The target is a NERD domain-containing protein from Rhodospirillales.

Target sequence: MKGFLARLATYPFRLAWRAVFGTAAERKGRRAELRVIRKLEGRGIPCLHDVYVKHKNGVWTQVDVICFLGDRIGVIEVKDYSGVTRVVPAEAVWKVSYGLFRSHGMRNPLWQNAKHIKALKGRFPGAWYENAVALMGRARGSAENVWNGVPDWMPAPEKRAAREAWDAIVEHDRSMDKGWAGKEHMAWIRKRI

Starting minibinder sequence: MFLFDKNFDKKKLREFAEKAYEVYKKNKDFEVVFELFKKSGYSKKERDVLFIYFLLIYILNED

This is the structural model for those sequences.
Amino acid sequence: MKGFLARLATYPFRLAWRAVFGTAAERKGRRAELRVIRKLEGRGIPCLHDVYVKHKNGVWTQVDVICFLGDRIGVIEVKDYSGVTRVVPAEAVWKVSYGLFRSHGMRNPLWQNAKHIKALKGRFPGAWYENAVALMGRARGSAENVWNGVPDWMPAPEKRAAREAWDAIVEHDRSMDKGWAGKEHMAWIRKRI
Amino acid sequence: MFLFDKNFDKKKLREFAEKAYEVYKKNKDFEVVFELFKKSGYSKKERDVLFIYFLLIYILNED
């Protein structure tokens, strides 16, 4: 009985839980993802958050935001550093600076998100998947598929392939959240990440 | 997206990205691709286009 009750749907609860109870960085990252989702949903764009999908080779990946644009599926990697991100698409590591002498590297988010898209496309084929990086902090430079803030997307007329892929992704995400398996799912992902 | 520099050869860049993908497949190492782009002699803007082409090729191909 206890495990059954814990299997209740977790979309705002799961999101809110991590925004409140994670480390400071996890809390900040989750709040940024919520801001992206709220903006897109306010435009009539349905979203999913924190979706886990397995590549064909058995490796799991976590996708920040997936959304339904009507004619295609949007896949968004969200970054919210307080420093200034240097946008350099053709480099493996992007620099985030906090003044003249403090910085760190971030793995190229366009590449990281392309890996997410490949997993999604492999599991849910047929749709066009659009890569986006949402930089919710400050950025220097620009690039295709990199947004200074929430992508400026609007709903478009539906294409059958996109609707079918979206519905399958939604069903997949719902099945991952059922019951006590959701808690075991999180433990499993922690071991695998 | 619509602001691509008209002064570079898109076909040549696409062909280079296809070659970079073959190197990626052989090595299973993404860092090798970035080194190829650094050594290409292409400008910064051209390398950005190369990378976008490479990502599209990567996404469209099977693992």

All structures and outcomes described here are predictions from a model, and none has been checked by experiment.

The first trial makes the change L56D in the binder's third helix, where Leu56 rests against target Trp128. Predicted affinity holds about level, and the starting design remains the incumbent. Asp56 finds no steady partner, and binder Ile52 loses target Glu144, suggesting that neither contact contributes much here.

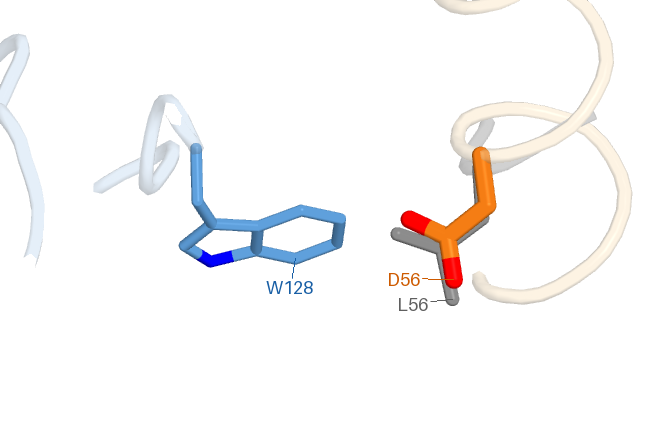
L56D beside target Trp128, with the old side chain in gray, the new one in orange and target residues in blue. Each close-up shows one of several predicted models, with close polar atoms joined by dashes; the text follows the consensus of the predictions, so the two can differ.

L56V+E62W replaces the same leucine along with binder Glu62, a tail residue that forms a salt bridge with target Lys56. The modelled interface deteriorates sharply, and the pair is dropped. The binder can no longer be placed reliably, so no contacts are available to show which change is responsible.

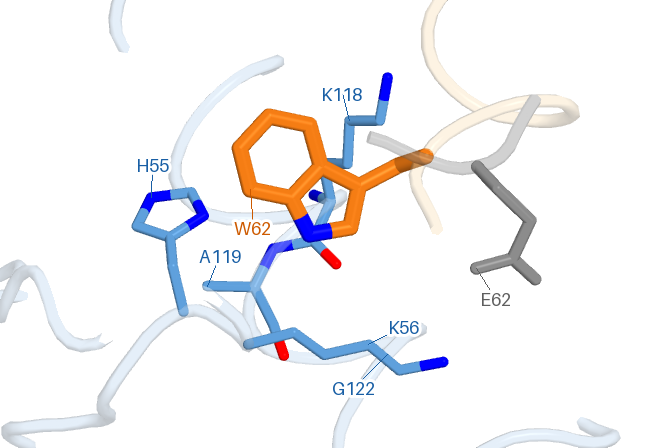
E62W, laid onto the incumbent's pose, near target His55, Lys56 and Lys118.

In F4R+I59E, binder Phe4 has no steady target contact, while Ile59 packs from the third helix against target Ala114 and Ile117. Predicted affinity falls, so the incumbent stays. Arg4 remains unengaged, Glu59 keeps both neighbors and adds a hydrogen bond to target Asn131, and binder Ile52 loses target Glu144. Placing a charge against a nonpolar patch may cost more than the new bond returns, though Arg4 could share the blame.

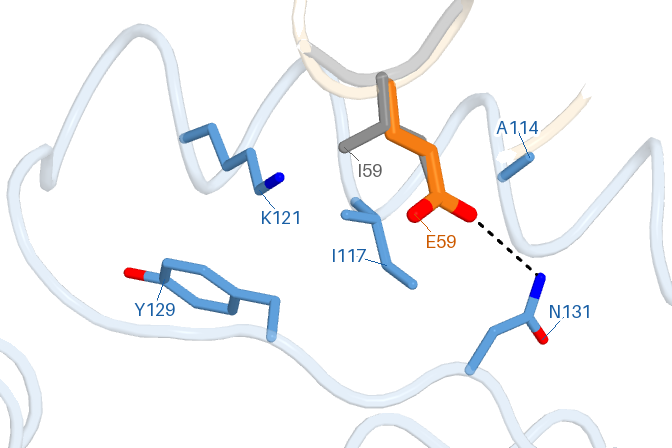
I59E with target Ala114, Ile117 and Asn131.

N61S alters a residue just past the third helix, whose backbone hydrogen-bonds to target Lys118. The modelled interaction gets stronger, and this variant becomes the incumbent. Ser61 keeps the backbone bond, while binder Glu62 loses its salt bridge to target Lys56. These contacts do not explain the gain.

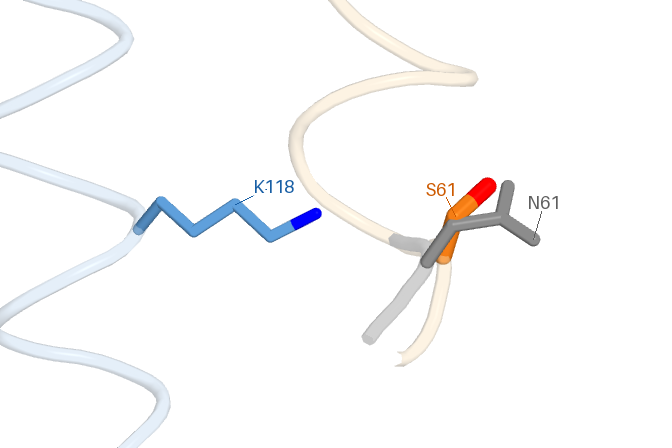
N61S next to target Lys118.

L56D+L60N replaces two binder leucines: Leu56, against target Trp128, and Leu60, which grazes target Lys121. The combination is computed to be unfavorable and is set aside. Asn60 gains a hydrogen bond to Lys121, but Asp56 hardly reaches Trp128. Since L56D alone is neutral in the starting design, the cost may come from removing both nonpolar side chains in this setting.

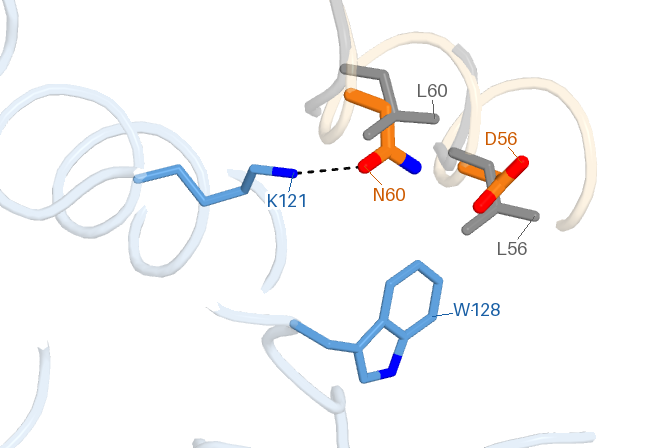
L60N and L56D with target Lys121 and Trp128.

F51A+L60N again replaces Leu60, now together with binder Phe51, whose ring contacts target Pro89, Ala90, Asn108, Leu110 and Trp111. Predicted affinity rises, and both changes join N61S in the incumbent. Ala51 retains Pro89, Ala90 and Trp111, and Asn60 hydrogen-bonds to target Lys121. On the binder's second helix, Phe30 gains target Lys115, while Val33 and Phe34 gain Trp111. Removing the ring plausibly lets that helix settle closer, although this trial does not separate the two changes.

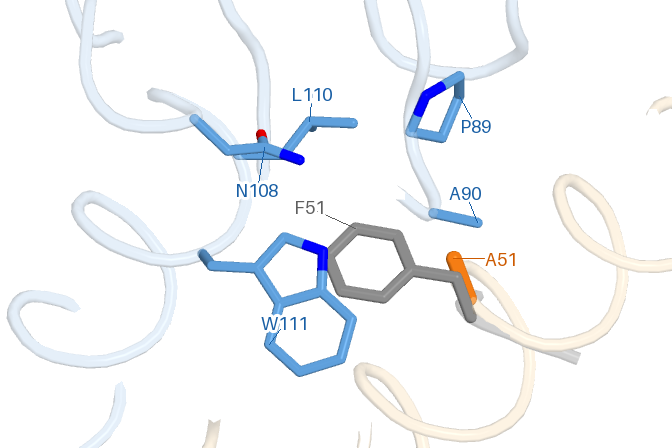
F51A among target Pro89, Ala90, Asn108, Leu110 and Trp111.

F4G+R47Q changes the binder's unengaged Phe4 and its Arg47, which only brushes target Ala90. The modelled interaction gets weaker, and neither change is kept. The new residues touch no more than the old ones, but the binder shifts. Its Phe2, Lys44 and Asp48 pick up target Asn145, Glu91 and Ala90, respectively, while its Ser61 loses the bond to target Lys118. The added contacts apparently do not compensate for leaving the earlier pose.

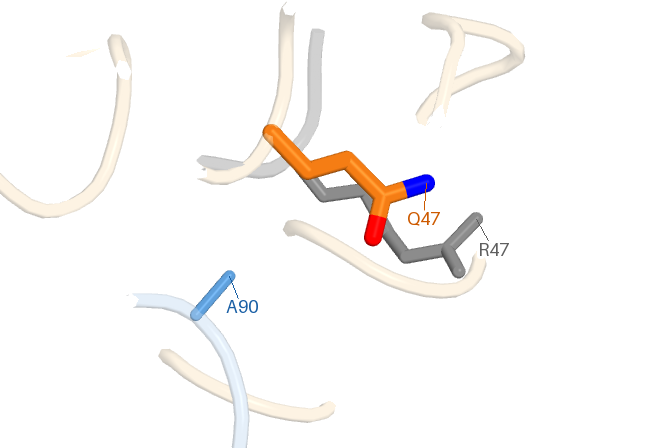
R47Q near target Ala90.

F4P+R47H+L55Y+I59T revisits those two peripheral positions and adds two central ones: binder Leu55, against target Leu110 and Trp111, and binder Ile59, against target Ala114 and Ile117. Predicted affinity falls steeply, leaving the incumbent in place. Pro4, His47 and Thr59 behave much like their predecessors. Tyr55 adds contact with Ala114 and hydrogen bonds to target Asn108 and the Pro89 backbone. Binder Tyr24 and Tyr58 reach Trp111, but the recently gained second-helix contacts disappear. The larger residue at 55 may push that helix away, though no single change is isolated.

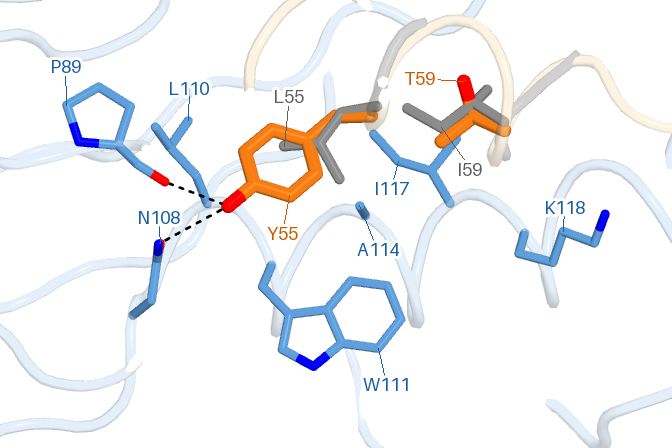
L55Y and I59T with target Pro89, Asn108, Leu110, Trp111, Ala114 and Ile117.

A20G+R47L+L56D+I59G involves binder Ala20, a first-helix residue without steady target contact, along with Arg47 near target Ala90, Leu56 on target Trp128, and Ile59 on target Ala114 and Ile117. The modelled interface improves, and all four changes enter the incumbent. Gly20 stays unengaged, Leu47 and Gly59 only skim the target, and Asp56 lies against Trp128. Binder Tyr21 gains a hydrogen bond to target Lys118, binder Lys38 a salt bridge to target Glu91, and binder Ile52 contact with target Asn145, while the binder's Val33 and Phe34 give up some packing. Losing the side chain at 59 may let the binder reseat, but the credit belongs to the set.

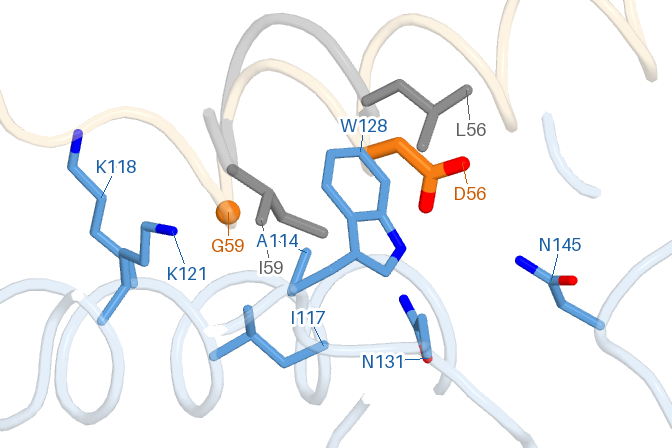
I59G and L56D with target Ala114, Ile117, Lys118, Lys121 and Trp128.

E35K reverses the charge of a second-helix residue that has no steady partner on the target. The change is computed to be roughly neutral and is not adopted. Lys35 is equally unengaged, which probably explains the indifference.

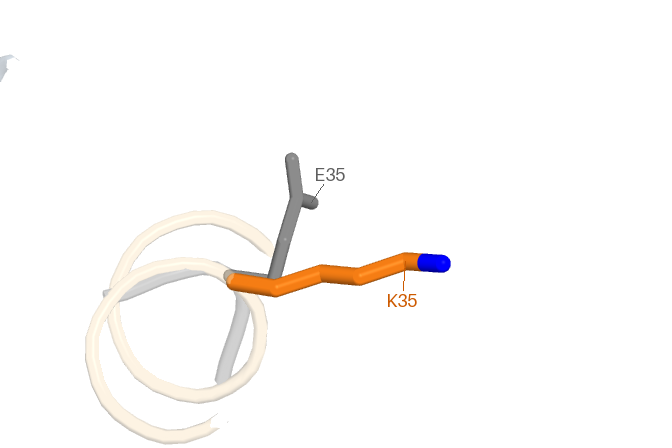
E35K, with no target residue close enough to draw.

N60H+E62D changes binder Asn60, which now lies against target Trp128 and Tyr129 and hydrogen-bonds to the Tyr129 backbone, and binder Glu62, which leans on target Lys121. Predicted affinity is essentially unchanged, and so the incumbent stands. His60 preserves the asparagine's contacts and adds a backbone hydrogen bond to Lys121, with which Asp62 forms a salt bridge. These gains may be offset by binder Tyr21 losing target Lys118 and binder Ile52 losing target Glu144.

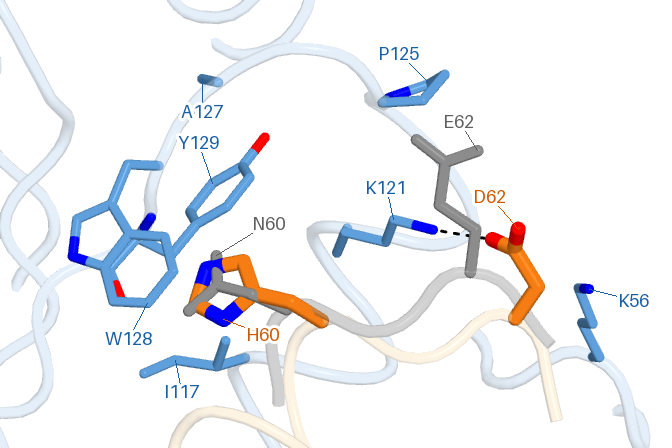
N60H and E62D with target Lys121, Trp128 and Tyr129.

A51Y puts an aromatic ring where binder Ala51 meets target Pro89 and Ala90. The modelled interaction gets much weaker, and alanine stays. Tyr51 touches the same two residues, but binder Lys38 loses its salt bridge to target Glu91, and binder Ile52 loses target Asn145. This single change suggests that the current pose leaves little room beside the Pro89 loop.

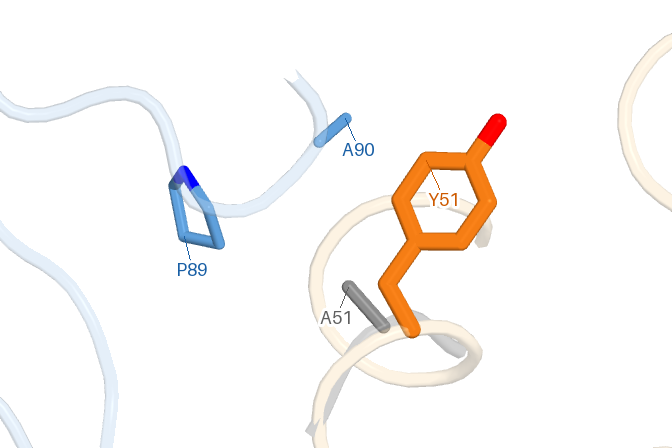
A51Y against target Pro89 and Ala90.

With E31L, a leucine replaces a second-helix glutamate that contacts target Trp111. The modelled interface is about as good as before, and the change is not carried forward. Leu31 meets the same ring, so this contact seems to need only some side-chain surface, charged or otherwise.

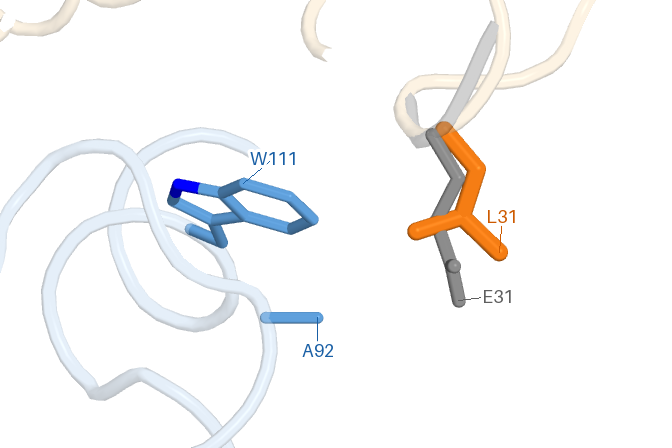
E31L near target Ala92 and Trp111.

N60L restores the original leucine in place of the asparagine that engages target Trp128 and Tyr129. The reversal is computed to be unfavorable, so Asn60 remains. Leu60 merely grazes target Lys121. Binder Val33 and Phe34 recover their earlier packing, but the newer contacts of binder Tyr21, Lys38 and Ile52 vanish. A leucine side chain cannot hydrogen-bond to the Tyr129 backbone, and that bond probably helps hold the whole pose.

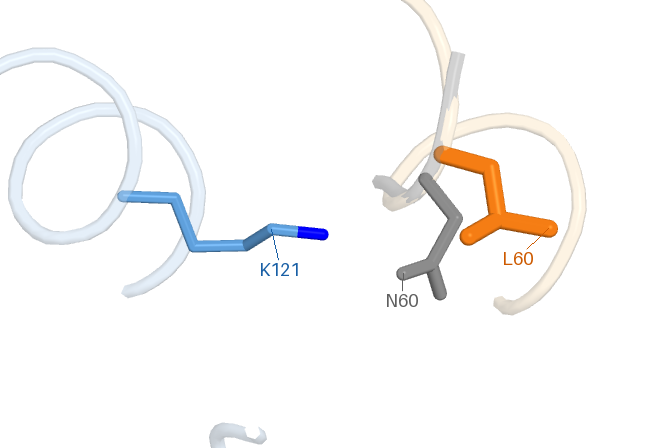
N60L near target Lys121, with the old binder laid onto the new pose.

F30L+I52T+Y58D+N60F changes four binder residues at the interface. Phe30 contacts target Trp111 and Lys115; Ile52 contacts target Leu110, Glu144 and Asn145; Tyr58 contacts target Ala114, Lys115 and Lys118; and Asn60 holds target Trp128 and Tyr129. Predicted affinity falls sharply, and the variant is discarded. No dependable pose emerges. Reduced packing and loss of the polar group at 60 are plausible causes, but cannot be told apart.

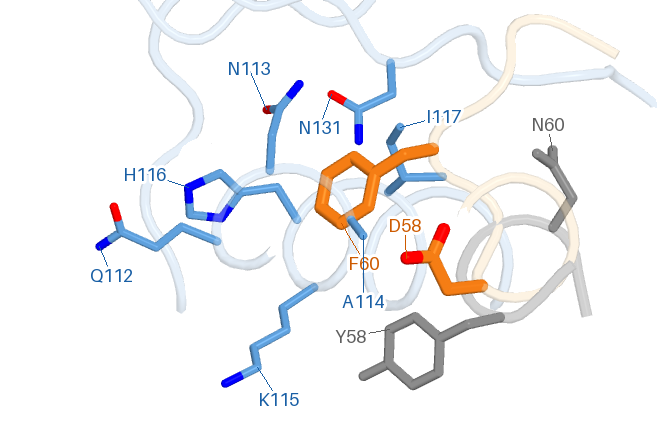
N60F and Y58D, laid onto the incumbent's pose, with target Ala114, Lys115, Ile117 and Asn131.

The best design overall carries A20G+R47L+F51A+L56D+I59G+L60N+N61S. Its predicted affinity is far above that of the start, and its interface is modelled with confidence.

Final sequence: MFLFDKNFDKKKLREFAEKGYEVYKKNKDFEVVFELFKKSGYSKKELDVLAIYFLDIYGNSED

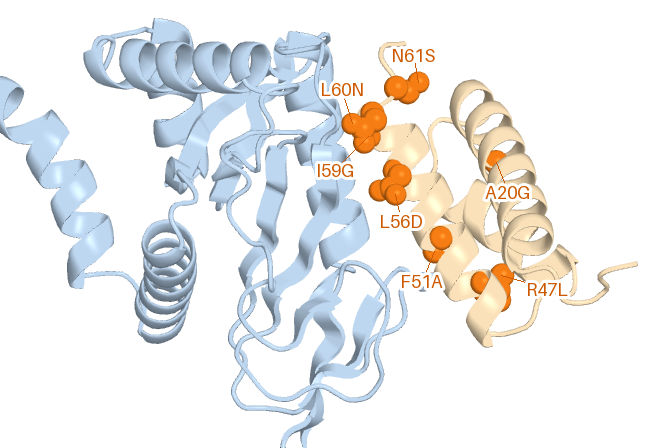
The final complex, with the target in pale blue, the binder in pale orange and side chains that differ from the start as orange spheres.

The predictions favor a binder that covers the target helix from Leu110 to Lys118 with nonpolar and aromatic side chains, supplied here by binder Phe30, Phe34, Ile52, Leu55 and Tyr58, although none of these is tested alone. Polar links surround that core: binder Tyr21 and the Ser61 backbone bond to target Lys118, and binder Lys38 pairs with target Glu91.

The clearest predicted preferences in the binder are a small residue at 51, facing target Pro89 and Ala90; a side chain at 60 that can hydrogen-bond to the target Tyr129 backbone, such as asparagine or probably histidine; and serine over asparagine at 61. Gly59 and Asp56 are favored only as part of a set, while positions 31 and 35 tolerate the changes tried. The predictions disfavor tyrosine at 51 and leucine at 60. Less directly, they argue against tyrosine at 55, glutamate or threonine at 59, and trimming several core side chains at once. Extra hydrogen bonds alone do not ensure higher predicted affinity, particularly when contacts elsewhere are lost.